The binder covers a surface of a cyclic nucleotide-binding domain-containing protein from Alphaproteobacteria that runs from a group of strands, across a short helix, and along the helices near the C-terminus. Nothing here has been assayed: the structures and all effects on binding are a model's predictions.

Target sequence: MGGYYIVEEYISWEPNTVIYKFGDQSDYAYLLEKGAVEILSENGTKVGYVNAKEVFGEQSILLETPRTVTAVAIEKSSAVKIPKETLLKEFKESSILIRAILRSTYLRLTNLNTTITKDLKNFFDKYH

Starting binder: MSEKEKLREELLDITEKTISGELSFEEFIDKAEELVIEFAEALKEDPSLSEEEALEEINDFVHSIIHSLFKIVIRKKQ

Predicted structure:
Amino acid sequence: MGGYYIVEEYISWEPNTVIYKFGDQSDYAYLLEKGAVEILSENGTKVGYVNAKEVFGEQSILLETPRTVTAVAIEKSSAVKIPKETLLKEFKESSILIRAILRSTYLRLTNLNTTITKDLKNFFDKYH
Amino acid sequence: MSEKEKLREELLDITEKTISGELSFEEFIDKAEELVIEFAEALKEDPSLSEEEALEEINDFVHSIIHSLFKIVIRKKQ
């Protein structure tokens, strides 16, 4: 029988530290305690941000994919590390309805992205 | 403030309203999809963009919405 307290594992980053990159294996999510994190697409464009007291790095874990975005600390930051298995266990114990809605909504948005991308390509091809 | 910047600010606004409970999850999704359409129209009307730039911008905007989706779910999970 192990210890009765689980010490939270903390990590700190200096400004401009890449926390993880698009395509990396996803082993942790993080609860940001201080600082700020910027979320970048594969192309390096800001697609989101993380404020203190928010979780990040959970998307690829919950989708069971490699990292789908890059995370960069944009100021001195500190976070609690959340192991992948801990997050998956808690998520799998949540409402089946919420999980189904999340998955269907994600697919709905990616399908819309595909449709809009095709429309934009046709538009730009027409006007050169 | 450009039209694209206004649409990104609207995304942040509906995200916070959904976390607070002012908007339902279904309302968030419907509004977010409307924002994608509006963002694409803004890209078509920007004469400075190449095809590649426009495709990157729409993909990035959709990823911003996906980021918001997971933020809402994690914040409301309990």
């Amino acid at each position: 029988m192990g210890g009765y307290y689980i010490v939270e594992e903390y990590i700190s980053w200096e400004p401009n530290t890449v926390i993880y990159k698009f395509g990396d294996q996803s082993d942790y999510a993080y609860l940001l305690e201080k600082g700020a994190v910027e979320i970048l697409s594969e192309n390096g464009t800001k697609v989101g941000y993380v404020n203190a007291k928010e979780v990040f790095g959970e998307q690829s874990i919950l989708l069971e994919t490699p990292r789908t975005v890059t995370a960069v600390a944009i100021e001195k930051s500190s976070a609690v590390k959340i192991p992948k298995e801990t997050l998956l266990k808690e998520f799998k114990e949540s409402s089946i309805l919420i999980r189904a809605i999340l998955r269907s909504t994600y697919l709905r948005l990616t399908n819309l992205n595909t449709t809009i991308t095709k429309d934009l390509k046709n538009f730009f091809d027409k006007y050169h | 403030m450009s039209e694209k910047e206004k649409l990104r600010e609207e995304l942040l606004d509906i995200t916070e309203k959904t976390i607070s409970g002012e908007l339902s999850f279904e309302e968030f999704i419907d509004k977010a999809e409307e924002l994608v359409i509006e963002f694409a129209e803004a890209l078509k009307e920007d004469p400075s963009l190449s095809e590649e730039e426009a495709l990157e911008e729409i993909n990035d905007f959709v990823h911003s919405i996906i980021h918001s989706l997971f933020k809402i779910v994690i914040r409301k999970k309990q």

The binder meets this surface mainly with its second and third helices. Each trial makes replacements in the parent, the best binder so far, and is judged against it.

Trial 1 makes p.Ala54Ser and p.Phe70Tyr, and is predicted to impair binding severely. In the parent's third helix, Ala54 touches target Phe124, and Phe70 sits among target Glu58, Gln59, Leu62, Leu63 and Leu102. A hydroxyl may be costly among those leucines, but the variant cannot be placed reliably, so its contacts are unknown.

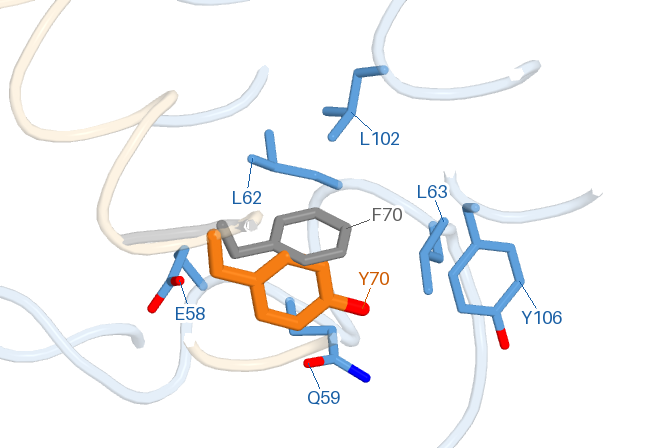
The p.Phe70Tyr variant is overlaid on the parent's pose near target Leu62, Leu63 and Leu102, with the old side chain gray, the new orange and target residues blue. Each close-up shows one of several predicted models, with close polar atoms joined by dashes; the discussion ignores those that don't recur across predictions.

Trial 2 combines p.Val62Lys, p.His63Glu, p.Ile74Phe and p.Lys77Met in the third helix, and outperforms in silico, becoming the parent. Phe74 keeps isoleucine's contacts with target Val55 and Glu58 and adds Leu62 and Leu87. Met77 rests against target Phe91 and Ile98, whereas lysine only grazed the surface. Binder positions 62 and 63 still meet target Asn113 and Val47. Added hydrophobic packing plausibly explains the gain, though no replacement is isolated.

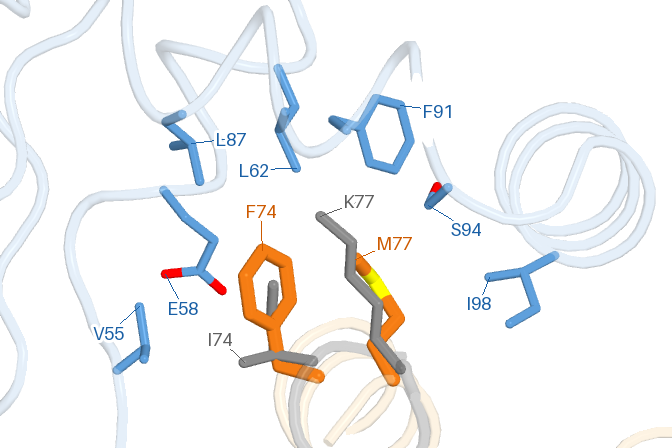
Replacements p.Ile74Phe and p.Lys77Met appear with target Leu62, Leu87, Phe91 and Ile98.

Trial 3, p.Lys44Tyr with p.Ile66Trp, is strongly disfavored by the calculation. The parent's Lys44 forms a salt bridge with target Asp119, and its Ile66 lies against target Gln59 and Tyr106. Tyrosine removes the charge and tryptophan may be too bulky, but without a trustworthy pose both explanations are conjecture.

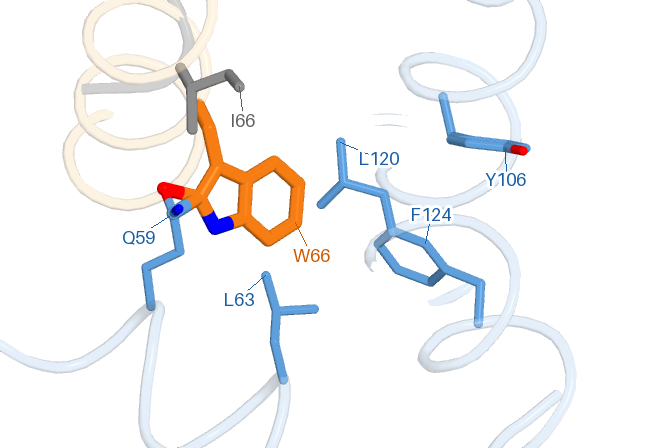
Replacement p.Ile66Trp is shown with target Gln59, Leu63 and Tyr106.

Trial 4 introduces p.Leu43Ile, p.Ser50Lys, p.Asp60Lys and p.Met77Tyr, and is far less likely to bind, by the model. In the parent, Leu43 touches target Leu120, Ser50 skims target Phe124, Met77 meets target Phe91 and Ile98, and Asp60 hydrogen-bonds to target Ser41, Asn43 and Thr45. Lysine's side chain cannot accept such bonds, a possible cause, although no dependable complex emerges.

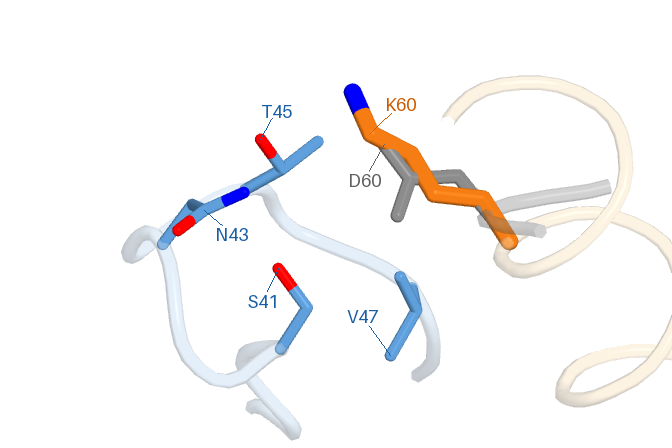
Target Ser41, Asn43 and Thr45 are drawn around p.Asp60Lys.

In trial 5, p.Ile58Ala and p.Asp60Asn leave predicted binding about unchanged, and the parent stays. Asn60 preserves the hydrogen bonds to target Ser41, Asn43 and Thr45, suggesting that they need no charge. Ala58 gives up most of isoleucine's packing against target Ile116 and Leu120, perhaps offset by a new hydrogen bond from binder Glu56 to target Asn43.

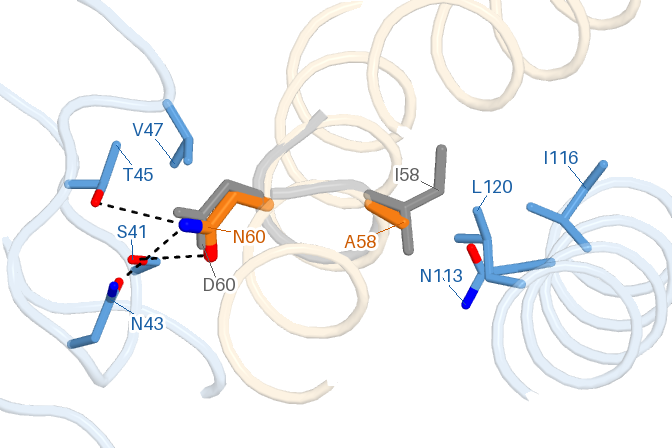
Replacements p.Asp60Asn and p.Ile58Ala appear with target Ser41, Asn43, Thr45, Ile116 and Leu120.

Trial 6 makes p.Phe25Tyr, p.Ile29Arg, p.Glu33Trp and p.Leu49Ser, and underperforms badly in silico. On the second helix, Trp33 loses glutamate's salt bridge to target Arg108, while Arg29 brings a like charge near that same arginine. This electrostatic reversal seems the likeliest cause. Tyr25 still touches target Ile101, and the binder's loop position 49 remains marginal.

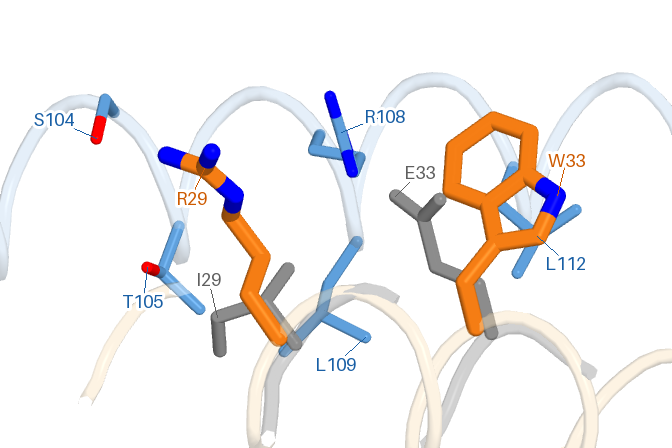
Replacements p.Ile29Arg and p.Glu33Trp are shown beside target Thr105, Arg108 and Leu112.

Trial 7, with p.Ile58Thr, p.Ile65Glu, p.Phe70Leu and p.Met77Ile, is predicted to diminish binding sharply. Leu70 retains target Gln59 and Leu102 but loses Glu58, Leu62 and Leu63. Thr58 lets go of target Ile116, Glu65 scarcely reaches target Leu109, and Ile77 finds no lasting partner. Packing thins all along the third helix, so the cost may be shared.

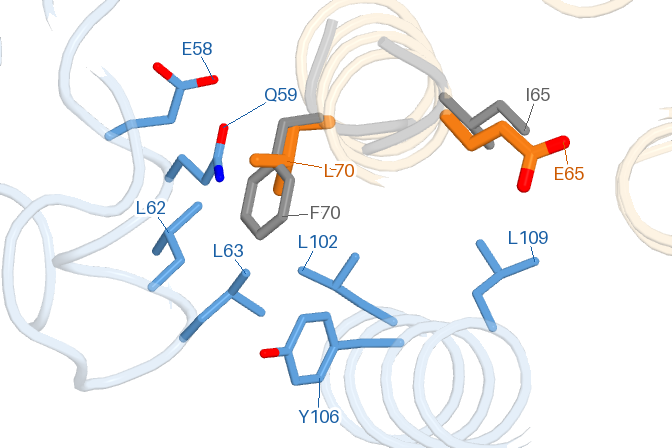
Replacements p.Phe70Leu and p.Ile65Glu appear with target Leu62, Leu63, Leu102 and Leu109.

Trial 8 brings p.Ile29Leu, p.Glu51Ile, p.Leu55Met and p.Arg75Glu, which the calculation heavily disfavors. The first three keep their packing partners. Glu75, however, turns a salt bridge with target Glu54 into a meeting of like charges, and binder Val73 loses target Leu102. Repulsion may be loosening this end of the helix.

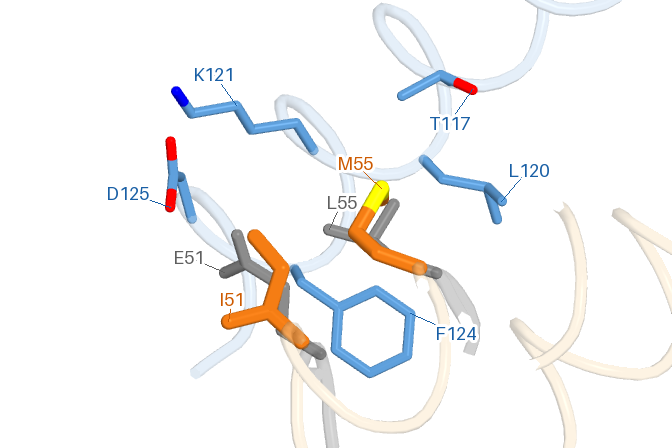
Target Thr117, Leu120, Lys121 and Phe124 are drawn with p.Leu55Met and p.Glu51Ile.

Trial 9, p.Val36Thr with p.Leu55Phe, roughly matches the parent in silico and is not carried forward. Phe55 covers target Thr117, Leu120 and Lys121, as leucine did. Thr36, similar in shape to valine, keeps target Leu112 and adds Ile116. Both positions appear to allow some latitude.

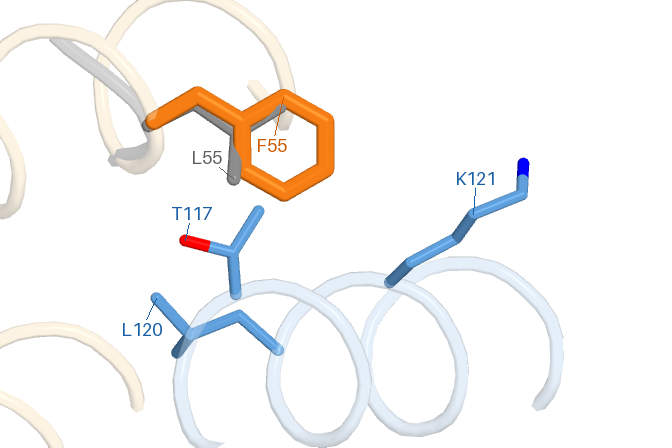
Replacement p.Leu55Phe is shown with target Thr117, Leu120 and Lys121.

In trial 10, p.Ser50Phe and p.Phe70Tyr make the design much less likely to bind, by the model. Loop position 50 only brushes target Phe124 either way, while Tyr70 loses target Leu63. Together with trial 1, this suggests that the leucine-rich site tolerates a hydroxyl poorly, though neither trial tests tyrosine alone.

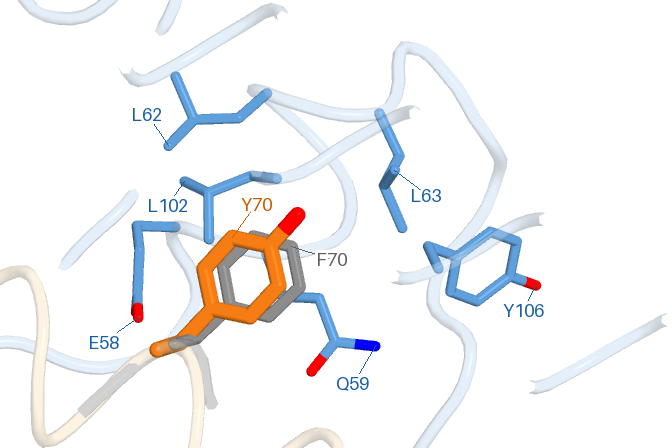
Replacement p.Phe70Tyr appears among target Glu58, Gln59, Leu62, Leu63 and Leu102.

Trial 11 pairs p.Leu49Thr with p.Ala54His and is predicted to impair binding greatly. Neither new residue holds contact with target Phe124, which alanine lay against and leucine grazed. Binder Glu33 and Val36 also lose target Leu112. Histidine may not fit alanine's space, shifting the binder.

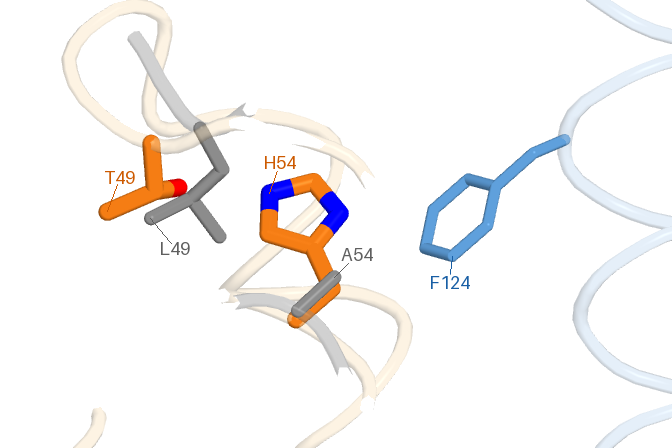
Target Phe124 is drawn with p.Ala54His and p.Leu49Thr.

Trial 12 pairs p.Glu51Trp with p.His67Phe and is predicted to boost binding, giving a new parent. Trp51 removes a negative charge near target Asp125 and spreads over Thr117 and Leu120 as well as Lys121 and Phe124, while binder Leu55 loses its contacts there. Phe67 trades a hydrogen bond to the backbone of target Tyr49 for packing against Ile39 and Val50, still covering Gly48. Either ring, or both, may help by burying nonpolar surface.

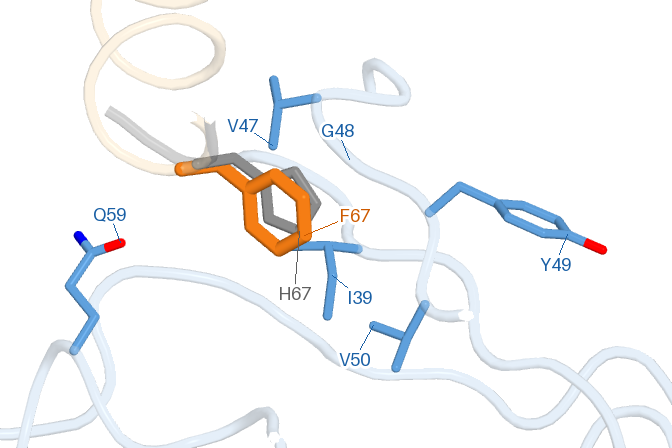
Replacement p.His67Phe is shown with target Ile39, Gly48, Tyr49 and Val50.

Trial 13, p.Glu63Thr with p.Phe70Thr, underperforms in silico by a wide margin. Thr63 still meets target Val47, but Thr70 keeps only target Glu58 and Gln59, abandoning Leu62, Leu63 and Leu102. Threonine is probably too short and polar to stand in for the ring.

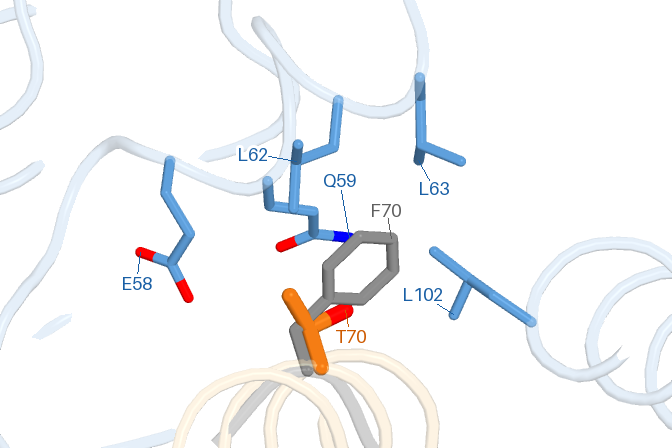
Target Glu58, Gln59, Leu62, Leu63 and Leu102 are drawn around p.Phe70Thr.

Trial 14 makes p.Ile29Val and p.Ser64Ala, is favored by the calculation, and becomes the parent. Val29 keeps target Thr105 and Arg108, and Ala64 keeps target Val47. Binder Glu33 gains packing against target Arg108, but other contacts lapse, leaving no clear explanation at the interface. Alanine's preference for helices might contribute.

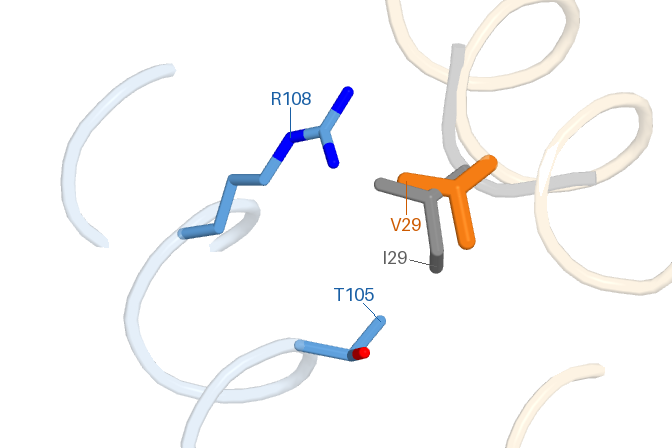
Replacement p.Ile29Val appears beside target Thr105 and Arg108.

In trial 15, p.Ile58Glu and p.Phe67Gln are predicted to diminish binding steeply. Gln67 hydrogen-bonds to target Gln59 but leaves the strand residues Ile39, Gly48, Tyr49 and Val50. Glu58 hydrogen-bonds to target Thr117 while placing a charge against Leu120. The new polar bonds apparently do not repay the lost hydrophobic burial.

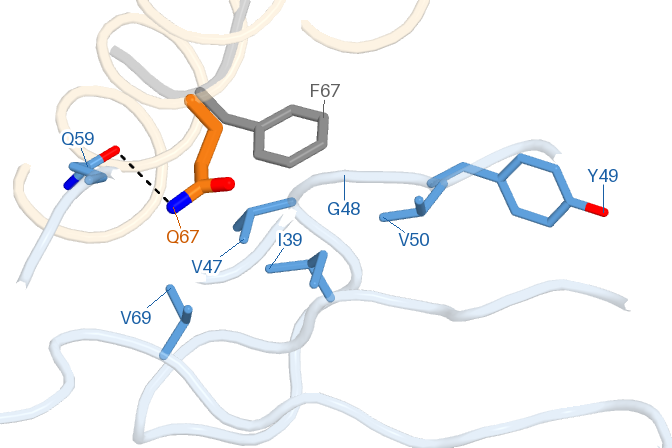
Replacement p.Phe67Gln is shown with target Ile39, Gly48, Val50 and Gln59.

Trial 16 combines p.Lys62Phe and p.Phe67Tyr, and is less likely to bind, by the model. Phe62 adds target Leu109 and Thr110 to its contact with Asn113, but binder Ile65 loses target Leu109 and binder Asn59 loses its hydrogen bond to target Asn113. Tyr67 slips off target Tyr49 and Val50. Crowding by the new ring or an ill-suited hydroxyl could be responsible.

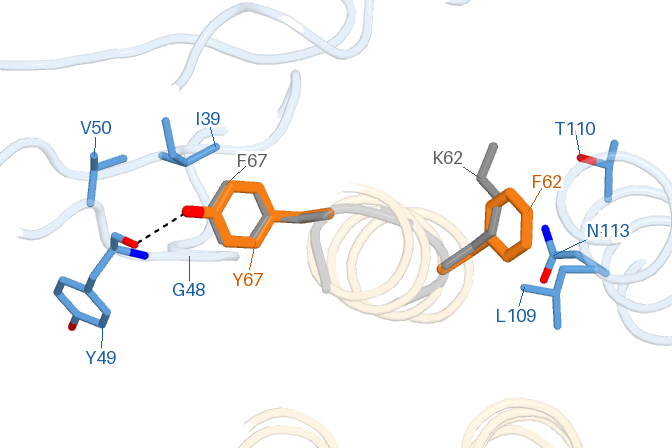
Replacements p.Phe67Tyr and p.Lys62Phe appear with target Ile39, Val50, Leu109 and Asn113.

The best design is that of trial 14, which far outperforms the start in silico. It carries p.Ile29Val, p.Glu51Trp, p.Val62Lys, p.His63Glu, p.Ser64Ala, p.His67Phe, p.Ile74Phe and p.Lys77Met.

Final binder: MSEKEKLREELLDITEKTISGELSFEEFVDKAEELVIEFAEALKEDPSLSWEEALEEINDFKEAIIFSLFKIVFRKMQ

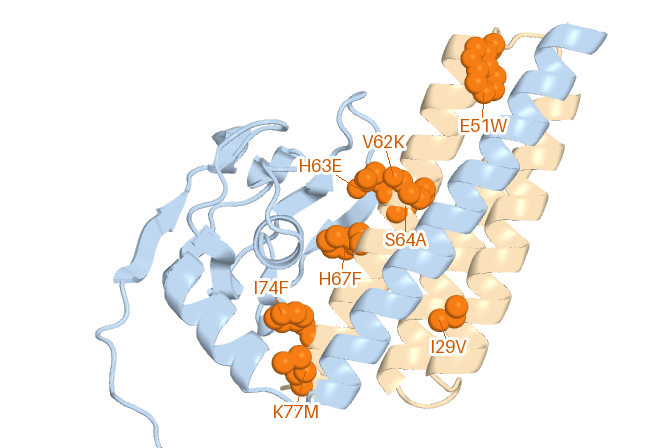
The final complex shows the target in pale blue and the binder in pale orange, with side chains that differ from the start as orange spheres.

Against this target, the predictions favor a long helix bearing large hydrophobic side chains, though each preference is inferred from grouped replacements. They favor phenylalanine at binder position 70 for target Leu62, Leu63 and Leu102, at 67 for the target's strands, and at 74 for target Val55 and Leu87. Binder Trp51 and Met77 extend this packing at either end, with small residues at 54 and 64.

Around that core, the favored designs keep complementary polar groups: binder Glu33 for target Arg108, binder Lys44 for target Asp119, binder Arg75 for target Glu54, and aspartate or asparagine at 60 for the target's Ser41–Thr45 loop. The calculations argue against like charges beside target Arg108 or Glu54, smaller or hydroxyl-bearing residues at binder positions 67 and 70, and exchanging hydrophobic packing for hydrogen bonds.